Designing an antibody Fv against an XRE family transcriptional regulator

The target is an XRE family transcriptional regulator from Thermodesulfobacteriota: MCGEIRAQNATSEDDIQRLAAFHRRLVSGEEETFPAEVADRLLAGEHPVRVLRSHRGMTLQQVADACGVTNSHISQIEKGKRSMSTELLKKMAEALRVDAELLL

The starting Fv, with heavy chain (HC) and light chain (LC) each numbered sequentially: VH: EVQLVESGGGLVQPGGSLRLSCAASGFTISNSEIHWVRQAPGKGLEWIGEIASSSGNSNVHEKFKDRFTISVDKAKNSAYLQMNSLRAEDTAVYYCTRRIYPGPYGYYSEVWGQGTLVTVSS VL: DIQLTQSPSSLSASVGDRVTITCRASESISDLGDDYLQWYQQKPGKAPKLLIYAASKLESGVPSRFSGSGSGTDFTLTISSLQPEDFATYYCQQSFDPSTFGQGTKLEIK

The predicted pose of the binder on its target:
């Protein structure tokens, strides 16, 4: 049994389960309707802020203004160079009109 | 009549500290991004960092982030660049700029100060 | 950092010439049709002056002989008919992530 495989699975398990739960809600009609492409991109590992921002047709600047940060700050988050604080995560979820869980 | 005025420059010894001020007049700083940019004598422009004045969230370039801090004081309508552990290579003219990006109904707006000279020398 | 490389680093030109300066970004600085690229003019002893924002949009009060074009990684500043007051150093700047400037292009009178 490869310990790296088990450790890697444990490291990503919460994200996989969260995205799978979101996908099930989307298919069942319990969640806002998104194209299957959105769920597929999230499961493929694209940064959720980039996926959902592009789905909403929002520019970096529009999100930055709504969140009280710079567009560069949003760009760095989308590239994985910068994490979101709890307060920023909440503002981002409000701006993108999604559950904060989807942006983690 | 919209202005930014930098102040606080001067001669300082290596290892010293200096706080630069960027005073805004003719507009409310809280609606702006404030950026700090420097230019060493005879050299090009170098970005130091930025602050979203509404929230106070700042972003300082990795090169400077252990020594330089950007802040805003909305009550004084001013932004600040705190510089610590200064070195000879920090000798430059320091500019602040205000940037407002257009929203759906706005337009791009940018203002530069005149600069303040910082000289780091024994 | 996103590196911006200007070409040429310097050039000599005469009044009335058409001048082009290029700026290449090390990665795309465009997003959803927005281009995060500015052009500045700087004269000795003065702060930079904004000419062009969003790659192609002319700043208020800037003469129409200045224009900008490009998207993605390749951008151009053009002066269609050079005037005596246009001799200066020109910088491109990206504001996408985190901001950087090109090294500058010094434009001198021939």
């Amino acid at each position: 049994m490869c310990g790296e495989i088990r450790a890697q699975n444990a490291t990503s398990e919460d994200d996989i389960q969260r995205l799978a739960a979101f996908h099930r809600r989307l298919v069942s009609g319990e969640e806002e309707t998104f194209p299957a492409e959105v769920a597929d991109r999230l499961l493929a590992g694209e940064h959720p802020v980039r996926v959902l921002r592009s789905h909403r047709g929002m520019t970096l600047q529009q999100v930055a203004d709504a969140c009280g940060v710079t567009n560069s700050h949003i760009s760095q988050i989308e590239k994985g160079k910068r994490s979101m604080s709890t307060e920023l995560l909440k503002k981002m979820a409000e701006a993108l009109r999604v559950d904060a869980e989807l942006l983690l | 009549e919209v202005q930014l005025v930098e102040s606080g420059g001067g001669l300082v010894q290596p290892g010293g500290s200096l706080r630069l001020s960027c005073a805004a007049s003719g507009f409310t700083i809280s609606n702006s991004e404030i950026h700090w940019v420097r230019q060493a004598p005879g050299k090009g422009l170098e970005w130091i960092g930025e602050i979203a004045s509404s929230s106070g969230n700042s972003n300082v370039h990795e090169k400077f982030k252990d020594r330089f801090t950007i802040s805003v004081d909305k009550a004084k309508n001013s932004a600040y660049l705190q510089m610590n552990s200064l070195r000879a290579e920090d000798t430059a003219v320091y500019y602040c700029t205000r940037r407002i990006y257009p929203g759906p109904y706005g337009y791009y707006s940018e203002v530069w100060g005149q600069g303040t000279l910082v000289t780091v020398s024994s | 950092d996103i590196q911006l490389t200007q070409s040429p680093s310097s050039l000599s030109a005469s009044v009335g010439d058409r001048v082009t300066i290029t700026c290449r970004a090390s990665e795309s600085i465009s997003d959803l049709g927005d281009d995060y690229l500015q052009w500045y003019q700087q004269k000795p002893g003065k702060a930079p002056k904004l000419l062009i924002y969003a790659a192609s949009k002319l700043e208020s009060g800037v003469p129409s002989r200045f224009s900008g074009s490009g998207s993605g990684t390749d951008f151009t500043l053009t002066i269609s008919s050079l005037q005596p007051e246009d001799f200066a150093t020109y910088y491109c700047q990206q504001s996408f992530d985190p901001s950087t400037f090109g090294q500058g292009t010094k434009l001198e009178i021939k």

However plausible they seem, all structures and binding effects here are computed, not measured.

Step 1. The starting design, our baseline, receives HC Ser58→Gln and LC Asp31→Gln. The serine's backbone hydrogen-bonds to target Arg82, while the aspartate forms a salt bridge with target Arg53 and rests against Leu60. Predicted binding is sharply reduced. The variant cannot be placed reliably; losing the salt bridge is a plausible cause, but either swap could be responsible.

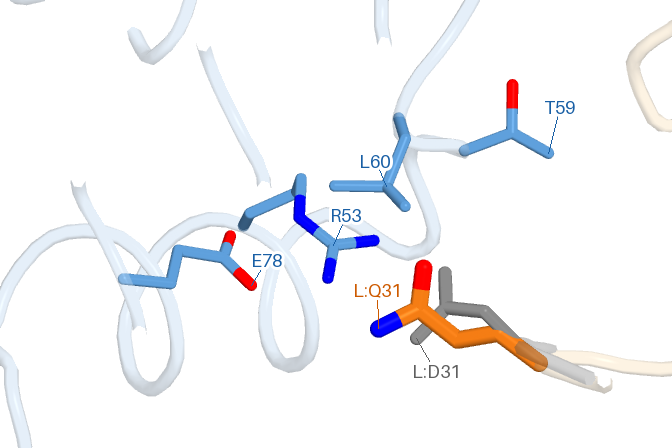
LC Asp31→Gln, overlaid on the baseline pose near target Arg53 and Leu60, with the old side chain gray, the new one orange and target residues blue. In every panel, a dashed line is a polar contact in that particular model; the text counts only contacts that most of the models share.

Step 2. HC Ser54→Asn alters a CDR-H2 residue that only grazes target Gly68. Predicted binding is essentially unchanged, and the baseline stands. Asparagine grazes the same glycine, so this position probably contributes little with either small polar side chain.

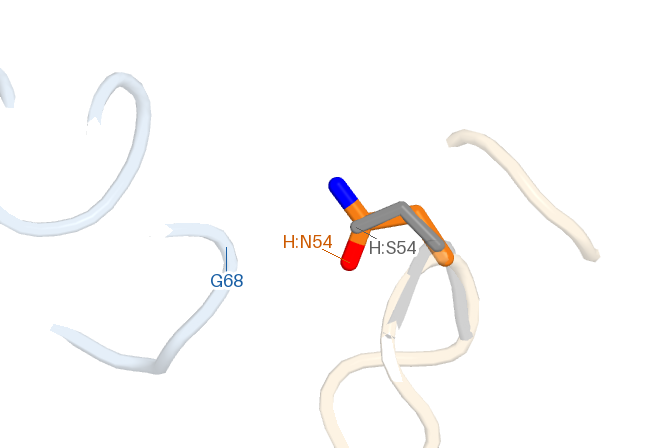
HC Ser54→Asn beside target Gly68.

Step 3. HC Glu33→Asn shortens and neutralizes a CDR-H1 side chain lying against target Thr70. The model finds the variant about as likely to bind, so it is not adopted. Asparagine just brushes target Gln61, and packing is lost between HC Asn59 and target Arg82 and between LC Tyr36 and target Asn71. The negative charge appears dispensable.

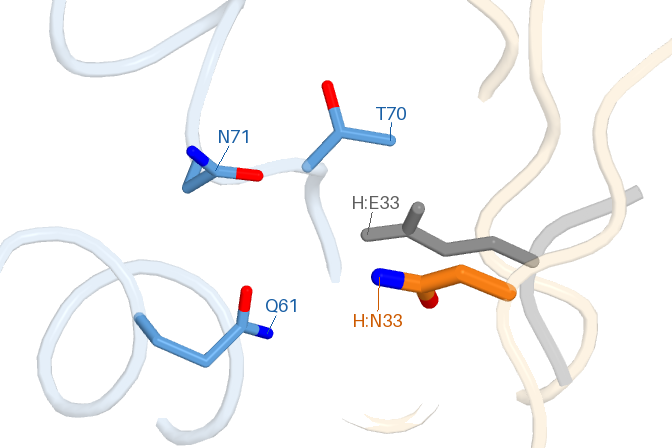
HC Glu33→Asn among target Gln61, Thr70 and Asn71.

Step 4. HC Glu33→Lys reverses the charge of that same neighbor of target Thr70. This swap is predicted to destabilize the complex severely and is discarded. No dependable pose emerges. Since removing the charge is tolerated, the likely trouble is lysine's positive charge or extra length.

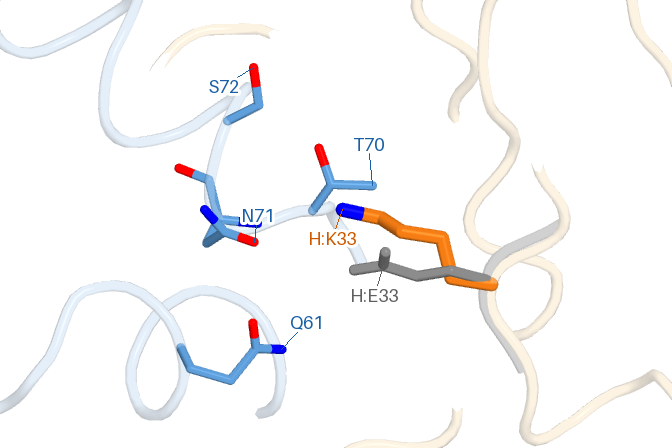
HC Glu33→Lys, overlaid on the baseline pose near target Gln61, Thr70, Asn71 and Ser72.

Step 5. LC Glu27→Trp and LC Asp97→Thr replace two acids. Both form salt bridges with target Lys79, and the aspartate also pairs with Lys81. By the model, the variant is less likely to bind, and both acids stay. Its placement is uncertain. The lysines probably favor negative partners, though we cannot separate the two swaps or exclude an effect of tryptophan's bulk.

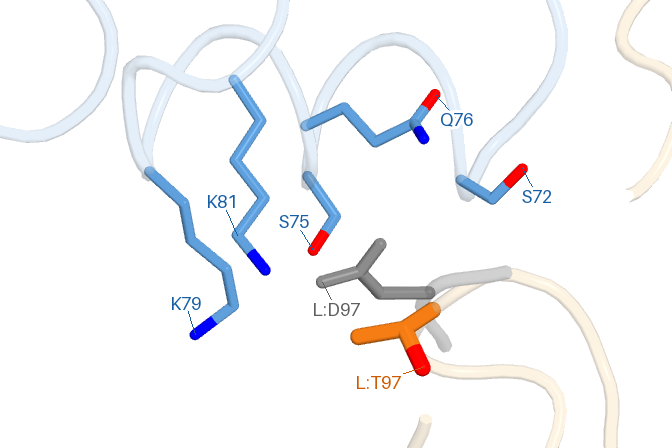
LC Asp97→Thr near target Lys79 and Lys81.

Step 6. LC Leu32→Pro comes with LC Tyr36→Gly, both in CDR-L1. The leucine lightly touches target Arg53, Gly57, Met58 and Thr59; the tyrosine sits against target Leu60 and Asn71. Predicted binding is greatly reduced, so neither is kept. The model offers no trustworthy pose. Proline restricts the backbone and glycine removes an entire ring, and either could disrupt this loop's fit.

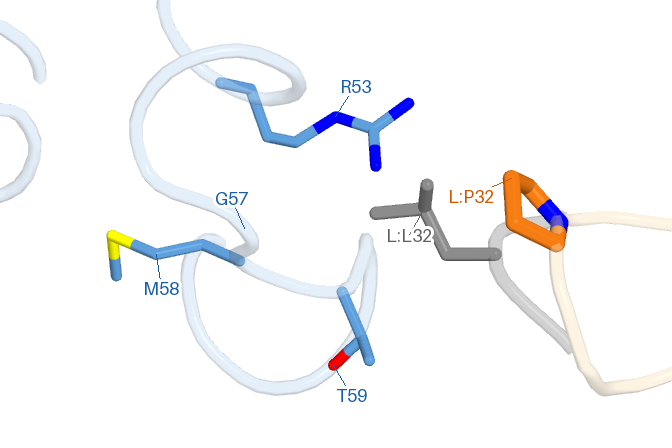
LC Leu32→Pro, overlaid on the baseline pose near target Arg53, Gly57, Met58 and Thr59.

Step 7. LC Asp34→Val puts a hydrophobic group in place of an acid that skims target Thr59. The swap is predicted to leave the complex about as stable, and the baseline holds. Valine makes equally faint contact, suggesting a peripheral position.

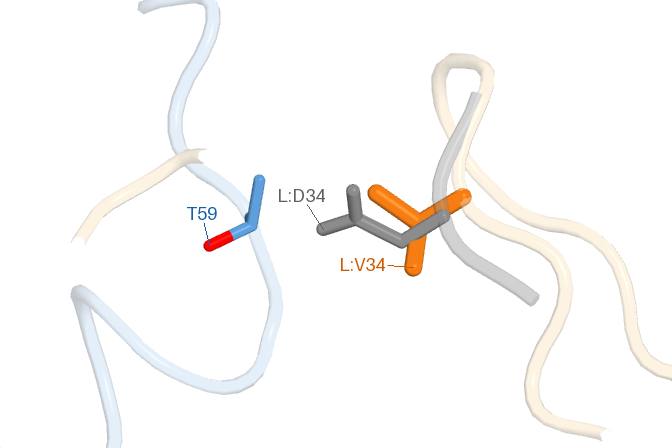
LC Asp34→Val beside target Thr59.

Step 8. LC Leu32→Met changes the residue in loose contact with target Arg53 and the Gly57 to Thr59 loop. Predicted binding is improved, and this variant becomes the baseline. Methionine settles against target Gly57 and Thr59. Its longer, unbranched side chain probably follows the loop's surface better than leucine can.

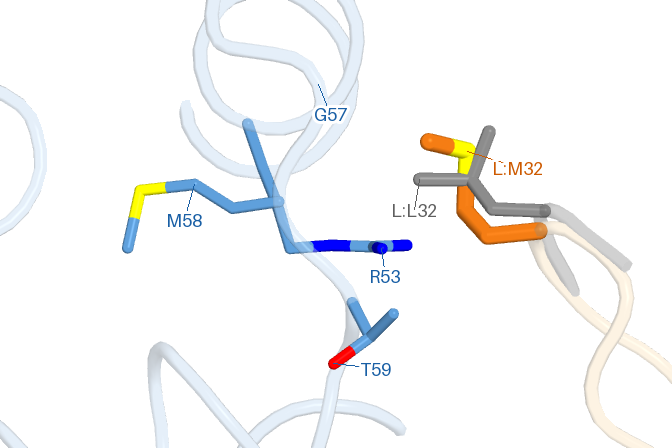
LC Leu32→Met near target Arg53, Gly57, Met58 and Thr59.

Step 9. HC Glu50→Gln is paired with LC Tyr36→Gly. The glutamate touches and hydrogen-bonds to target Thr70, and the tyrosine lies against target Leu60. The result is far less likely to bind, by the model, and is set aside. Its pose is unresolved. Sharing a swap with step 6 casts suspicion on the missing ring, although glutamine may also weaken the hydrogen bond.

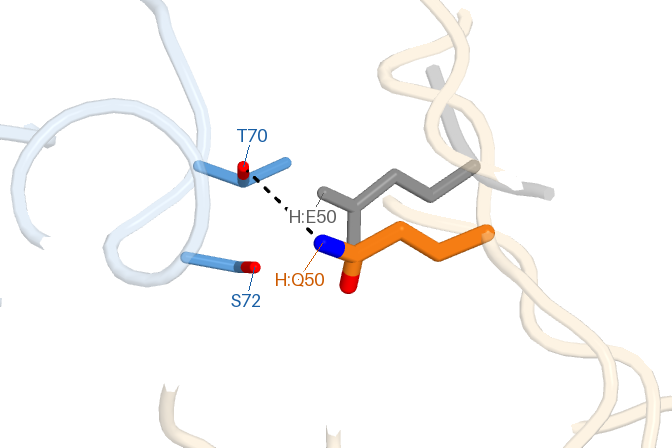
HC Glu50→Gln near target Thr70 and Ser72.

Step 10. HC Asn57→Tyr enlarges a CDR-H2 residue resting on target Val69. The swap is predicted to stabilize the complex and joins the baseline. Tyrosine keeps that contact, extends to target His73 and hydrogen-bonds to Ser85. The gain probably comes from a broad ring with a polar tip reaching surface that asparagine cannot.

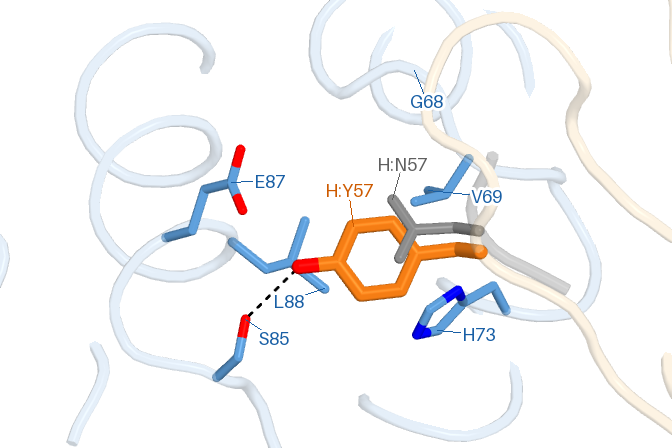
HC Asn57→Tyr near target Val69, His73 and Ser85.

Step 11. LC Phe96→Leu removes a CDR-L3 aromatic ring that contacts target Leu60. Predicted binding is reduced, so phenylalanine remains. Leucine meets target Ser75 instead, and the backbone hydrogen bond from LC Ser95 to target Asn71 disappears, although HC Asn59 regains contact with target Arg82. The ring likely both covers the target's leucine and positions its own loop.

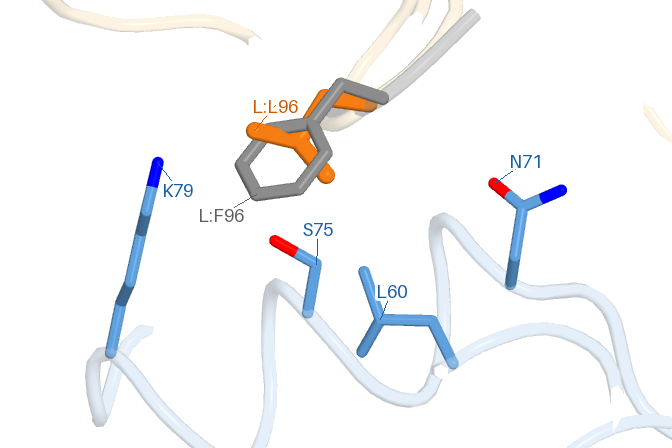
LC Phe96→Leu among target Leu60, Asn71 and Ser75.

Step 12. HC Ala52→Val and HC Gly103→Asp arrive together. The alanine touches target Val69; the glycine has no lasting target contact. By the model, this variant is more likely to bind, and both swaps enter the baseline. Valine covers target Gly68 as well as Val69. HC Tyr57 shifts its hydrogen bond from target Ser85 to His73, HC Asn59 shifts its own from target Gln76 to Arg82, and HC Ser58 loses its bond to that arginine. Like charges also approach: HC Asp103 nears target Asp65, and HC Lys65 nears target Arg82. Fuller packing may outweigh these repulsions, but neither swap can be credited alone.

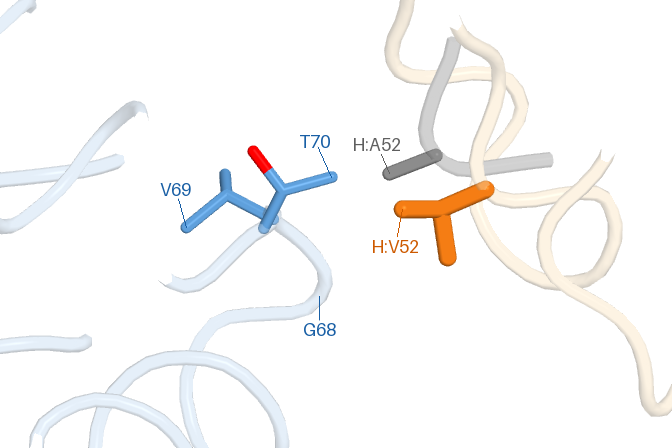
HC Ala52→Val near target Gly68, Val69 and Thr70.

Step 13. HC Glu33→Gln accompanies LC Asp34→Ile. The glutamate leans on target Thr70, and the aspartate skims target Thr59. Predicted binding is about the same, leaving the baseline in place. Glutamine only brushes target Gln61 and Thr70, isoleucine fits against Thr59, and LC Asp97 gains a hydrogen bond to target Ser75. Small effects may cancel, or both positions may simply tolerate neutral residues, as steps 3 and 7 suggest.

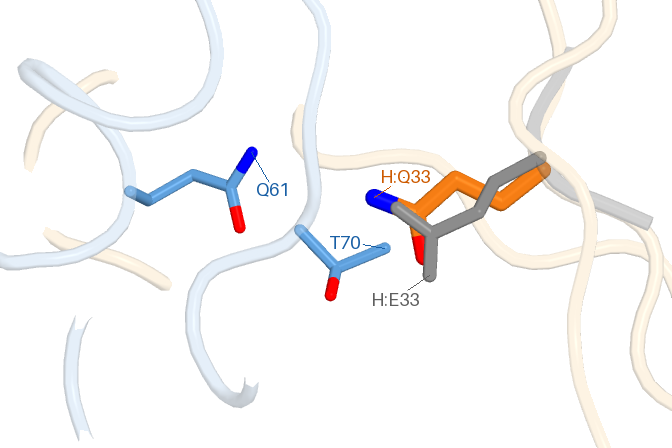
HC Glu33→Gln near target Gln61 and Thr70.

Step 14. LC Tyr36→Asn replaces the ring lying against target Leu60 with a short amide. Predicted binding is heavily reduced, and the tyrosine is retained. Asparagine loses that contact and only grazes target Asn71, while LC Asp97 recovers a salt bridge with target Lys81. This single swap shows the tyrosine's importance in the model, probably as cover for the target's leucine, and fits both results with glycine here.

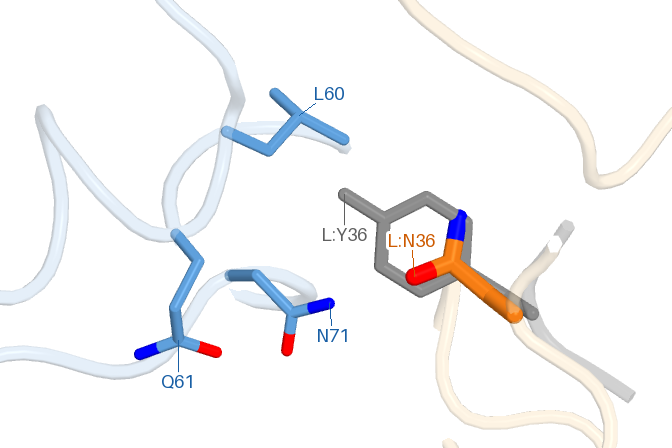
LC Tyr36→Asn near target Leu60, Gln61 and Asn71.

Step 15. HC Val52→Tyr enlarges the residue covering target Gly68 and Val69. The swap is predicted to destabilize the complex, so valine stays. Tyrosine keeps both contacts, adds target Thr70 and hydrogen-bonds to Asp65. HC Ser58 and Asn59 regain their bonds to target Arg82 and Gln76, respectively, and HC Lys65 moves away from that arginine, but HC Tyr57 loses its bond to target His73. These mostly favorable changes do not explain the result; the ring may strain the fit.

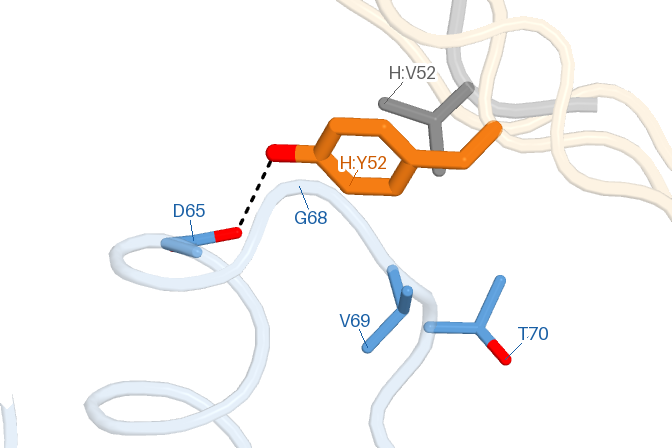
HC Val52→Tyr near target Asp65, Gly68, Val69 and Thr70.

The best design is the baseline from step 12, carrying LC Leu32→Met, HC Asn57→Tyr, HC Ala52→Val and HC Gly103→Asp. By the model, it is far more likely to bind than the starting Fv, though its interface is predicted with only moderate confidence.

Its sequence is: VH: EVQLVESGGGLVQPGGSLRLSCAASGFTISNSEIHWVRQAPGKGLEWIGEIVSSSGYSNVHEKFKDRFTISVDKAKNSAYLQMNSLRAEDTAVYYCTRRIYPDPYGYYSEVWGQGTLVTVSS VL: DIQLTQSPSSLSASVGDRVTITCRASESISDMGDDYLQWYQQKPGKAPKLLIYAASKLESGVPSRFSGSGSGTDFTLTISSLQPEDFATYYCQQSFDPSTFGQGTKLEIK

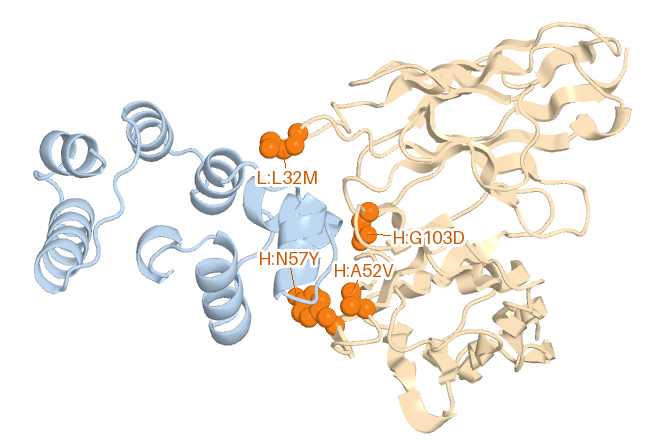
The final complex, with the target pale blue, the binder pale orange and side chains that differ from the start as orange spheres.

What does this target want from a binder? The predictions favor aromatic rings at LC 36 and LC 96 against target Leu60, a flexible methionine at LC 32 along the loop at target Gly57, and tyrosine at HC 57 spanning target Val69 and His73. A compact hydrophobic residue seems to suit HC 52, although valine's gain comes in company with HC Asp103.

On evidence from paired swaps only, they also favor keeping acids at LC 31 opposite target Arg50 and Arg53, at LC 27 and LC 97 opposite target Lys79, and at HC 50 beside target Thr70. HC 33, HC 54 and LC 34 tolerate the neutral replacements tried, with no predicted gain. Avoid lysine at HC 33, a bulky ring at HC 52, and smaller side chains in place of either LC ring that covers target Leu60.